# A minibinder for the helix and loops of a uridine kinase

This site posed a problem of mixed chemistry. Acidic side chains, exposed backbone groups and aromatic rings lay close together across a helix and its neighbouring loops and strands. A binder had to cover the rings while offering partners to any polar groups it took away from water.

The target was a uridine kinase from Microbacteriaceae, possibly a single domain of it: MTDEYHGVAVGLADELLHNYPHGRVTAAIDALPGDPTAPLADALADELRGRGAWATRLTLGDEAAIAAFRSAGIAGFRAEEGDGILVVDGTGLHADGIVDIWNLSVWVSSDPEPDPRDPAARRYLIDADPPRRADAVVDISDPEEAVRRFSDWCVVPRRRR

The starting design was a three-helix minibinder of 63 residues: DDFYAELLEYYREMLRRGSEDDPEKRYIYYDIQYLAKLYRNGEGLSEEEVEYFRRKFREFFEQ

Predicted complex (target, then binder):
């Protein structure tokens, strides 16, 4: 069995359970549309479940899905009783207005210096700067092995709240 | 405030050292990243918690 995400998923599960051992916990797996997010999100959810955590999956594939999640979905998840981890994958998950939802946020990228031709994708990179805003950066440039890096966000000016 | 500056210095050292294979050592990196994020977002720790983590990080990094 080849699972290029297994090692990264183990490390992310270690981090999530270490930092957020209880409560209603949210994790986001974000990328540009050309890079897959579901494989890592599935691997992470599977690893968490294998450790006895209650993990569930959600995909937010467009602005309408994100808006619905912001308006109602997150409140619904947080209102449930008991410990639980919501693992969300999609695009635009580091944008202003939603980035504050995530306890742990991940940027998945096949290209450390992306230059998308799509204007919306380009605007997103400029406005959100996901590689610096994320808690974790996962490099999938090697299709056989995903690699986790810590974000260097701490070397940029402190953002205002 | 002083603790946030200390956290940033430990974070920079963490980045300089790179990945850790030892799970116990990786948890120190998770602590630093989490606490730095907490302070960056305007939250903080009690004085007792700050002293606890200061000792933990000094022991790990300054050996």
């Amino acid at each position: 069995m080849t699972d290029e995400y297994h090692g990264v998923a183990v490390g992310l599960a270690d981090e999530l359970l270490h930092n957020y051992p209880h409560g209603r916990v949210t994790a986001a797996i974000d990328a540009l549309p050309g890079d897959p997010t579901a494989p890592l999100a599935d691997a992470l959810a599977d690893e968490l479940r294998g450790r006895g955590a209650w993990a569930t999956r959600l995909t937010l594939g467009d602005e309408a899905a994100i808006a619905a999640f912001r308006s109602a979905g997150i409140a619904g998840f947080r209102a449930e009783e008991g410990d639980g981890i919501l693992v969300v994958d999609g695009t635009g998950l580091h944008a202003d207005g939603i980035v504050d939802i995530w306890n742990l946020s991940v940027w998945v990228s096949s290209d450390p210096e992306p230059d998308p031709r799509d204007p919306a994708a380009r605007r997103y990179l400029i406005d959100a700067d996901p590689p610096r805003r994320a808690d974790a950066v996962v490099d999938i440039s090697d299709p056989e092995e995903a690699v986790r890096r810590f974000s260097d966000w701490c070397v940029v000016p402190r953002r205002r709240r | 405030d002083d603790f946030y500056a200390e956290l940033l210095e430990y974070y920079r050292e963490m980045l300089r050292r790179g990945s850790e294979d030892d799970p116990e050592k990786r948890y120190i990196y998770y602590d630093i990243q989490y606490l730095a994020k907490l302070y960056r977002n305007g939250e903080g720790l009690s004085e007792e918690e700050v002293e606890y983590f200061r000792r933990k990080f000094r022991e790990f990094f300054e050996q």

All structures here were predicted, and every verdict on binding came from scoring those modelled interfaces, not from experiment.

At the start, the binder's helix 2 ran past the target's Asp14, Glu15, His18, Asn19 and Tyr20 and reached its Asp135. Helix 1 lay against the target's stretch from Phe150 to Cys154. Each round made mutations in the parent, meaning the best binder up to that point.

## Helix 1 and its loop

Round 1 put lysine in place of Tyr11, histidine in place of Glu20 and asparagine in place of Glu59. Tyr11 had rested against the target's Ser151 and Cys154 and hydrogen-bonded to the Ser151 backbone, while neither glutamate had a steady contact. The predicted effect was positive, and this variant became the parent.

Lys11 and Asn59 made no lasting contact, but His20 settled against the target's Phe150. The whole pose shifted, and helix 1 lost its contacts with the target's Asp152 and Cys154. Helix 2 gained hydrogen bonds from the Tyr30 backbone to target Asn19, from Gln33 to target Glu15, and from Lys37 to the backbone of target Trp102. The new seating may have suited helix 2, though no single mutation could be credited.

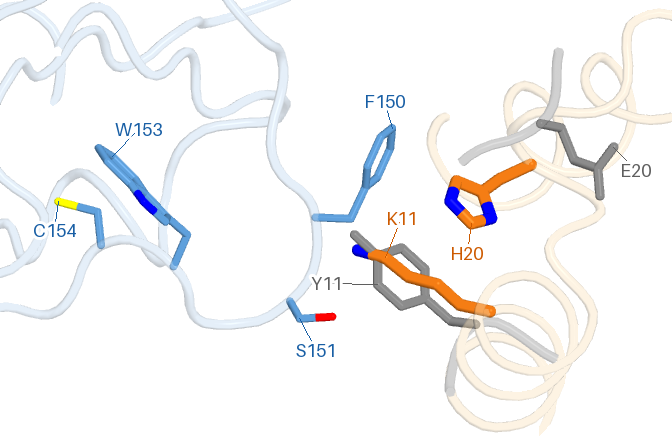
Lysine for Tyr11 and histidine for Glu20 near target Phe150, Ser151 and Cys154, with old side chains gray, new ones orange and target residues blue. Each close-up shows one of several predicted models, with close polar atoms joined by dashes; the description keeps to bonds found in a majority of the models.

## Helix 2 along the target's helix

Round 2 tried histidine in place of Tyr27 and serine in place of Asp31. Both old residues met the target's His18, the tyrosine by packing and the aspartate through a hydrogen bond. The variant was predicted to bind far worse and was dropped. His27 only grazed His18 and Ser31 had no stable partner, although Lys37 gained some packing on target Asn103. The shorter side chains probably left His18 poorly held.

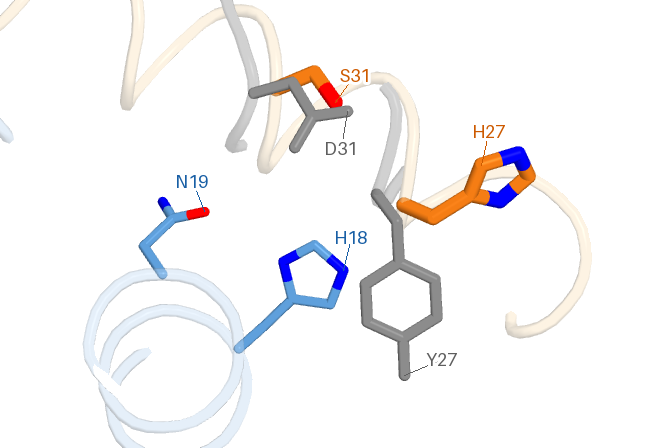
Serine for Asp31 and histidine for Tyr27 beside target His18 and Asn19.

In round 3, arginine went in place of His20, and asparagine in place of both Tyr34 and Lys37. His20 had touched target Phe150, and Tyr34 had lain against target Asn19 and Tyr20. Lys37 had formed a salt bridge with the target's Asp135 and hydrogen bonds to the backbone of its Trp102 and Asn103. The set was predicted to be severely damaging, so the parent stayed. No reliable pose emerged. Asparagine has neither tyrosine's broad face nor lysine's reach and charge, so either loss could have mattered, as could the loop mutation.

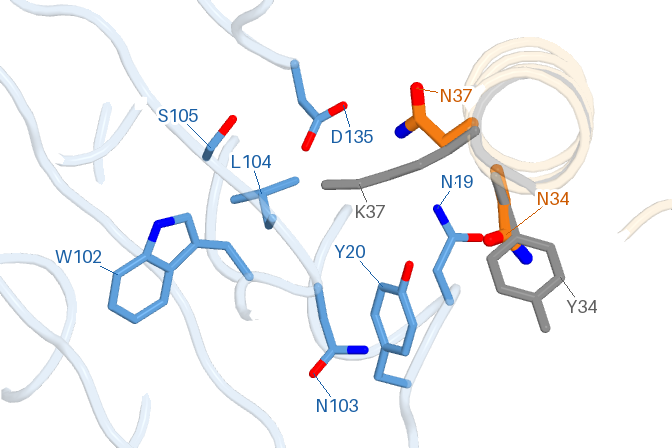
Asparagines for Lys37 and Tyr34, overlaid on the parent's pose near target Asn19, Tyr20, Trp102, Asn103 and Asp135.

Round 4 placed lysine at Arg26, phenylalanine at Tyr30 and isoleucine at Phe60. Arg26 had paired with the target's Asp14, Tyr30 had covered its Asp14, Glu15 and His18, and Phe60 lay outside the interface. The combination was predicted to be harmless but no better, and was not kept. Lys26 preserved the salt bridge, Phe30 preserved the packing and the backbone bond to target Asn19, and Ile60 stayed clear. The ring at position 30 seemed to matter more than its hydroxyl.

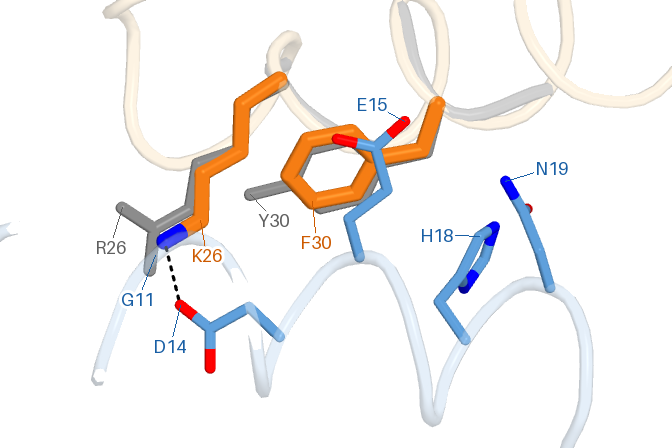
Phenylalanine for Tyr30 and lysine for Arg26 along target Asp14, Glu15, His18 and Asn19.

## Around the target's Phe150

Round 5 combined isoleucine in place of Leu15, which had leaned on target Phe150, with lysine in place of Arg26, the partner of target Asp14. The result was superior by the score and became the parent. Both new residues kept the old contacts, so these did not explain the gain. Branched isoleucine may have fitted the ring more closely, but neither mutation was tested alone.

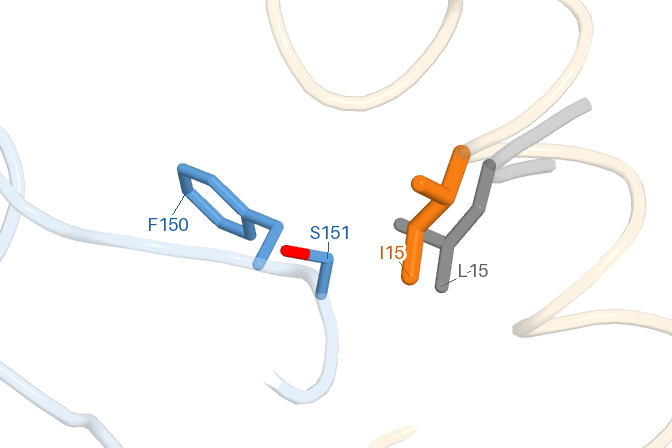
Isoleucine for Leu15 next to target Phe150 and Ser151.

Round 6 brought leucine in place of Tyr29, glutamine in place of Tyr30 and leucine in place of Asp31. Tyr29 had rested on target Phe150, Tyr30 had covered the target's helix, and Asp31 had hydrogen-bonded to target His18. The predicted effect was strongly negative, and the mutations were discarded. The binder could not be placed with confidence. Removing two rings and a hydrogen-bond acceptor probably stripped too much from the centre of the interface.

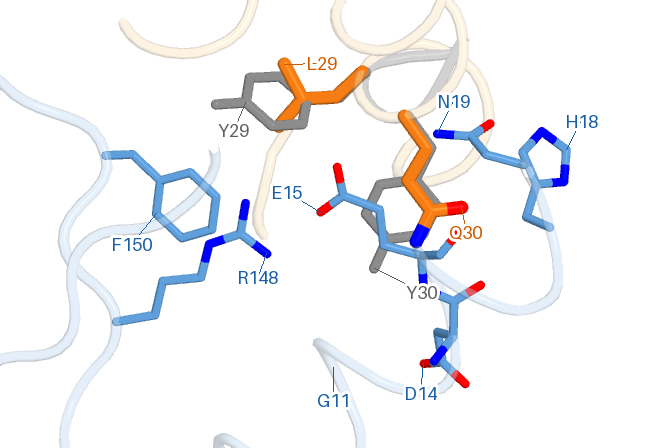
Glutamine for Tyr30 and leucine for Tyr29, overlaid on the parent's pose near target Asp14, Glu15, His18 and Phe150.

## The faces of helix 2

Round 7 set tyrosine in place of Lys25 and alanine in place of Ile28, two residues without a steady hold on the target. The pair was predicted to be harmful and was left behind. Neither replacement engaged the target, so the contacts offered no explanation. An effect on the binder's own packing was possible.

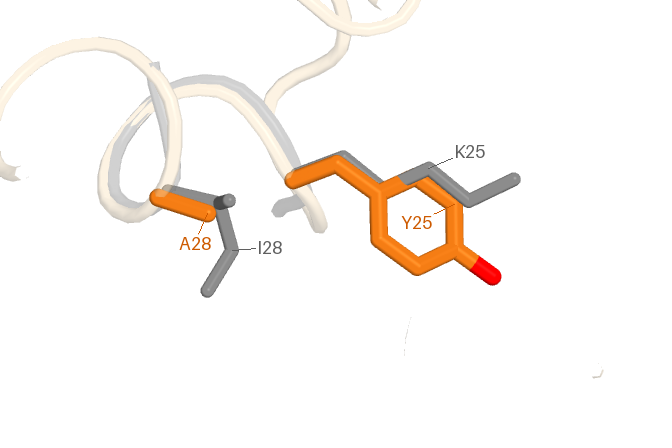
Tyrosine for Lys25 and alanine for Ile28, with no target residue near enough to draw.

Round 8 put alanine in place of both Tyr27 and Tyr34, and tyrosine in place of Gln33. The old tyrosines had packed against the target's His18, Asn19 and Tyr20, while Gln33 had hydrogen-bonded to its Glu15 and the backbone of its Asp135. This variant was far inferior by the score and was not retained. Its pose was uncertain. Alanine could hardly replace the lost aromatic surface, and a ring at position 33 may have crowded a polar spot.

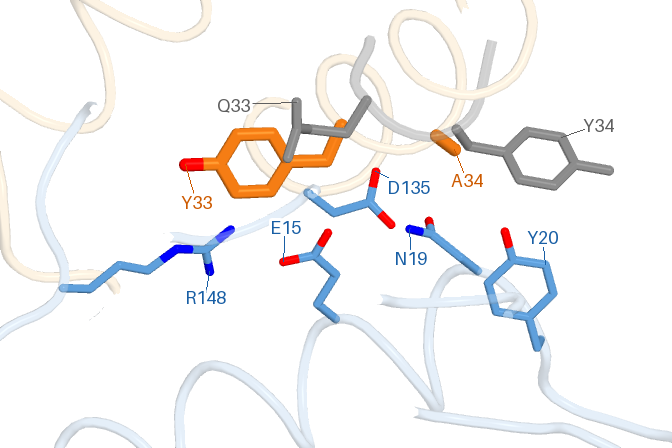
Tyrosine for Gln33 and alanine for Tyr34 near target Glu15, Asn19, Tyr20 and Asp135.

In round 9, arginine returned in place of Lys26, with leucine in place of Ile28 and phenylalanine in place of Tyr30. Lys26 had paired with target Asp14, Ile28 had no partner, and Tyr30 had spanned target Asp14, Glu15 and His18. The variant was predicted to bind worse, and the parent stood. Arg26 kept the salt bridge and added packing on Asp14, Phe30 kept the old contacts, and Leu28 made none. The decline fitted a preference for lysine at 26, but the contacts did not show its cause.

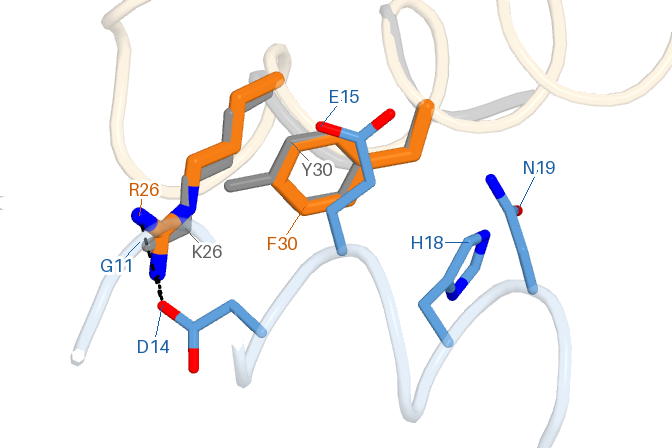
Phenylalanine for Tyr30 and arginine for Lys26 beside target Asp14, Glu15 and His18.

Round 10 introduced leucine in place of Tyr27, alanine in place of Tyr30 and glutamine in place of Tyr34. These rings had lined the target from Asp14 to Tyr20. The change was predicted to be very harmful and was rejected. No trustworthy pose remained, probably because the rings together supplied much of the binder's contact surface.

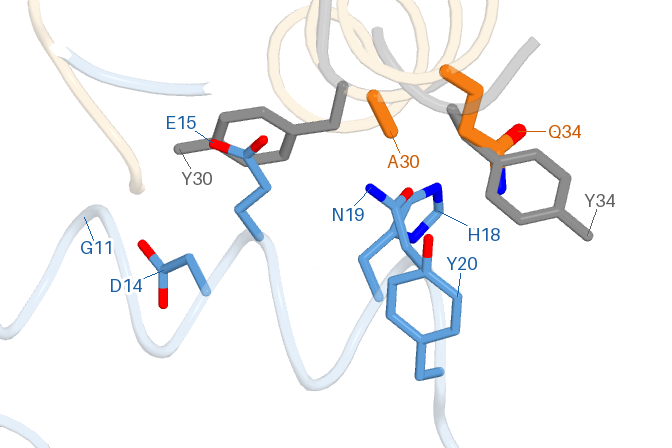
Alanine for Tyr30 and glutamine for Tyr34 facing target Glu15, His18, Asn19 and Tyr20.

Round 11 paired alanine in place of Ile28 with leucine in place of Asn41. Neither old residue had a regular target contact. The mutations were predicted to be tolerated, with no gain, and were not adopted. Leu41 reached the target's Asp100, though a carboxylate offers leucine little. Since Ala28 came without a net penalty here, Tyr25 became the likelier cause of the decline in round 7.

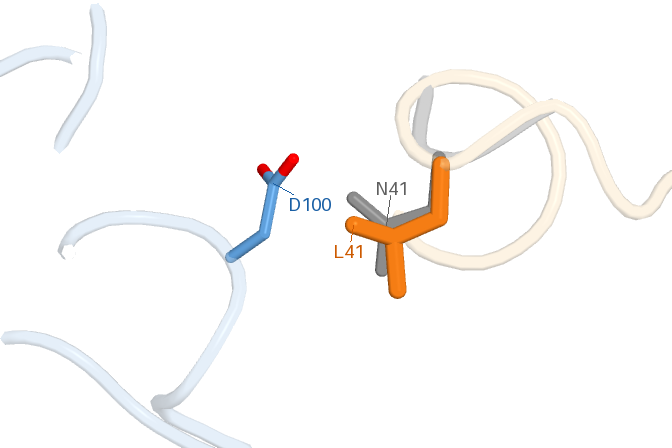
Leucine for Asn41 beside target Asp100.

## The target's acidic groups

Round 12 tested asparagine in place of Gln33 and valine in place of Leu45. Gln33 had linked target Glu15 with the backbone of target Asp135, and Leu45 sat in a loop clear of the target. The predicted effect was neutral, leaving the parent unchanged. Asn33 kept the bond to Glu15 but lost the other, and Val45 made no contact. The bond to the Asp135 backbone therefore looked dispensable.

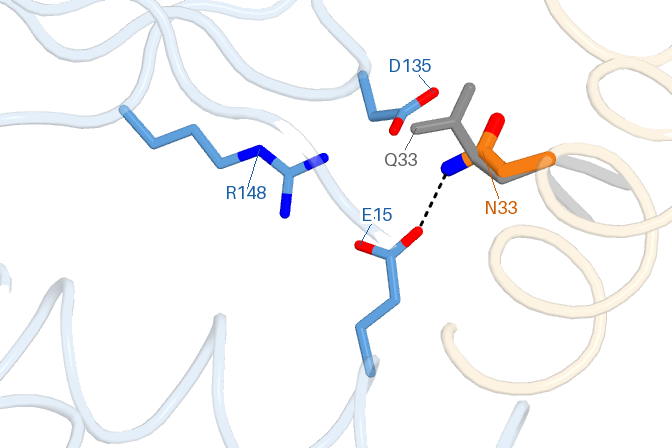
Asparagine for Gln33 among target Glu15, Asp135 and Arg148.

Round 13 used glutamate in place of Ile15, tyrosine in place of Lys26 and glutamine in place of Arg40. Ile15 had touched target Phe150, while Lys26 and Arg40 had formed salt bridges with target Asp14 and Asp135, respectively. The variant was predicted to bind much worse and was set aside. The model found no dependable pose. Losing two charge pairs while bringing a carboxylate toward a hydrophobic ring was a plausible combined cause.

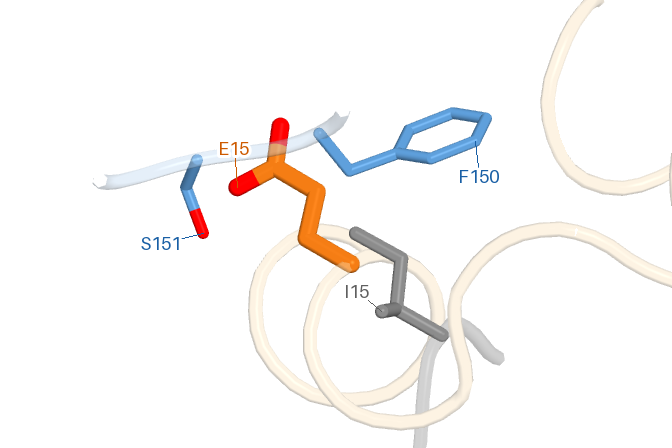
Glutamate for Ile15 near target Phe150 and Ser151.

Round 14 put arginine in place of both Lys11 and Gln33, and histidine in place of Tyr27. Lys11 had been free of the target, Gln33 had bonded to its Glu15 and Asp135, and Tyr27 had packed on its His18. The set was predicted to be highly damaging and was not carried forward.

Arg11 stayed free. Arg33 formed salt bridges with both acids and kept the backbone bond to Asp135, but it also came close to the target's positive Arg148. His27 again only brushed His18, as in round 2. Repulsion, weaker packing or both may have outweighed the new bridges.

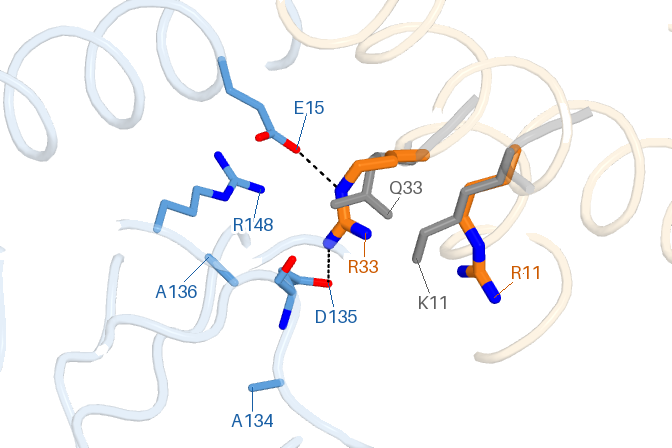
Arginines for Gln33 and Lys11, with target Glu15, Asp135 and Arg148.

## Helix 2 and its surroundings

Round 15 installed threonine in place of Tyr30, histidine in place of Tyr34 and tryptophan in place of Lys37. The tyrosines had covered the target's helix and its Tyr20, and the lysine had joined its Asp135 to the backbone at Trp102 and Asn103. By the score the variant was greatly inferior, and it was dropped. Its position on the target was unresolved. Smaller side chains probably reduced the packing, and tryptophan could not supply lysine's charge or its several hydrogen bonds.

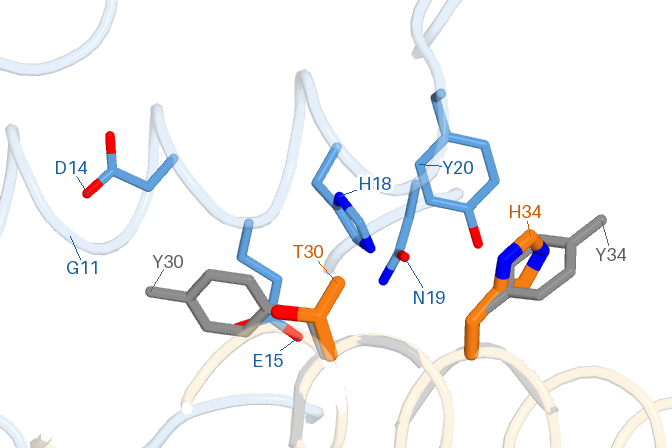
Threonine for Tyr30 and histidine for Tyr34, overlaid on the parent's pose along target Asp14, Glu15, His18, Asn19 and Tyr20.

Round 16 tried alanine in place of Leu38 and tryptophan in place of Phe53, on helices 2 and 3. Neither old residue contacted the target steadily. The pair was predicted to be harmless, though it did not displace the parent. Both replacements stayed off the interface. Lys26 gained packing on target Asp14 and Tyr30 a hydrogen bond to the backbone of target Gly11, apparently too little to matter.

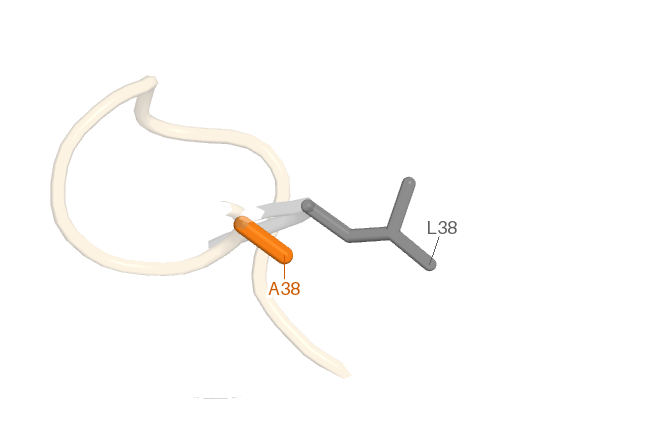
Alanine for Leu38, with no target residue within drawing range.

Round 17 placed isoleucine at His20, leucine at Tyr27 and glutamine at Lys37. His20 had met target Phe150, Tyr27 target His18, and Lys37 the target's Trp102, Asn103 and Asp135. The predicted effect was sharply negative, and the parent was retained. No credible pose was found. Two ring contacts and a salt bridge were probably disturbed at once, so their shares could not be separated.

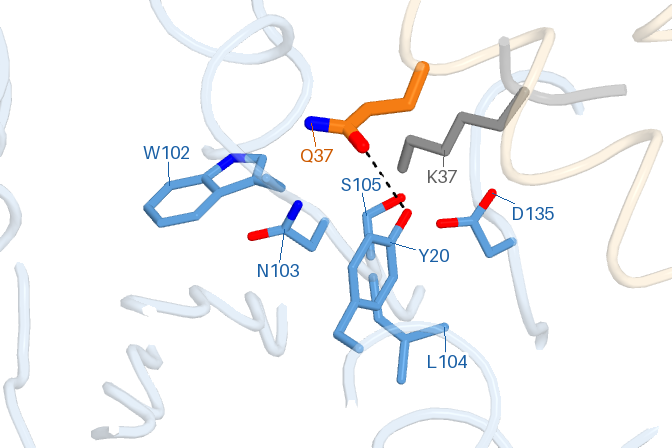
Glutamine for Lys37 near target Trp102, Asn103 and Asp135.

## The whole interface

The best design was the parent from round 5, which differed from the start by Lys11, Ile15, His20, Lys26 and Asn59. It had a confidently modelled interface and was predicted to bind far better than the starting design.

Its sequence was: DDFYAELLEYKREMIRRGSHDDPEKKYIYYDIQYLAKLYRNGEGLSEEEVEYFRRKFRNFFEQ

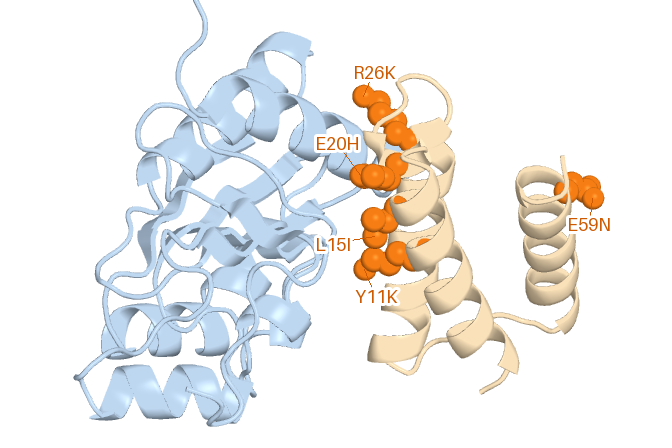
The final complex, with the target pale blue, the binder pale orange and the side chains that differ from the start as orange spheres.

The predictions favored an aromatic face on the binder's helix 2, with Tyr27, Tyr30 and Tyr34 covering the target from Asp14 to Tyr20 and Asp31 bonding to its His18. Phenylalanine at 30 kept the contacts but brought no evident gain. Around the target's Phe150, they favored hydrophobic or ring-shaped side chains, namely Ile15, His20 and Tyr29.

They also favored long, positive side chains facing the acids: Lys26 at target Asp14, and Lys37 and Arg40 at target Asp135, with Lys37 also reaching the target's backbone at Trp102 and Asn103. At position 33, between target Glu15 and Arg148, they favored a neutral amide, either glutamine or asparagine.

These preferences came from grouped mutations, so they were firmer for patches than for single residues. The predictions argued against shrinking the helix 2 rings, removing the salt bridges, placing an acid by the target's Phe150, or adding bulk or positive charge beside its Arg148.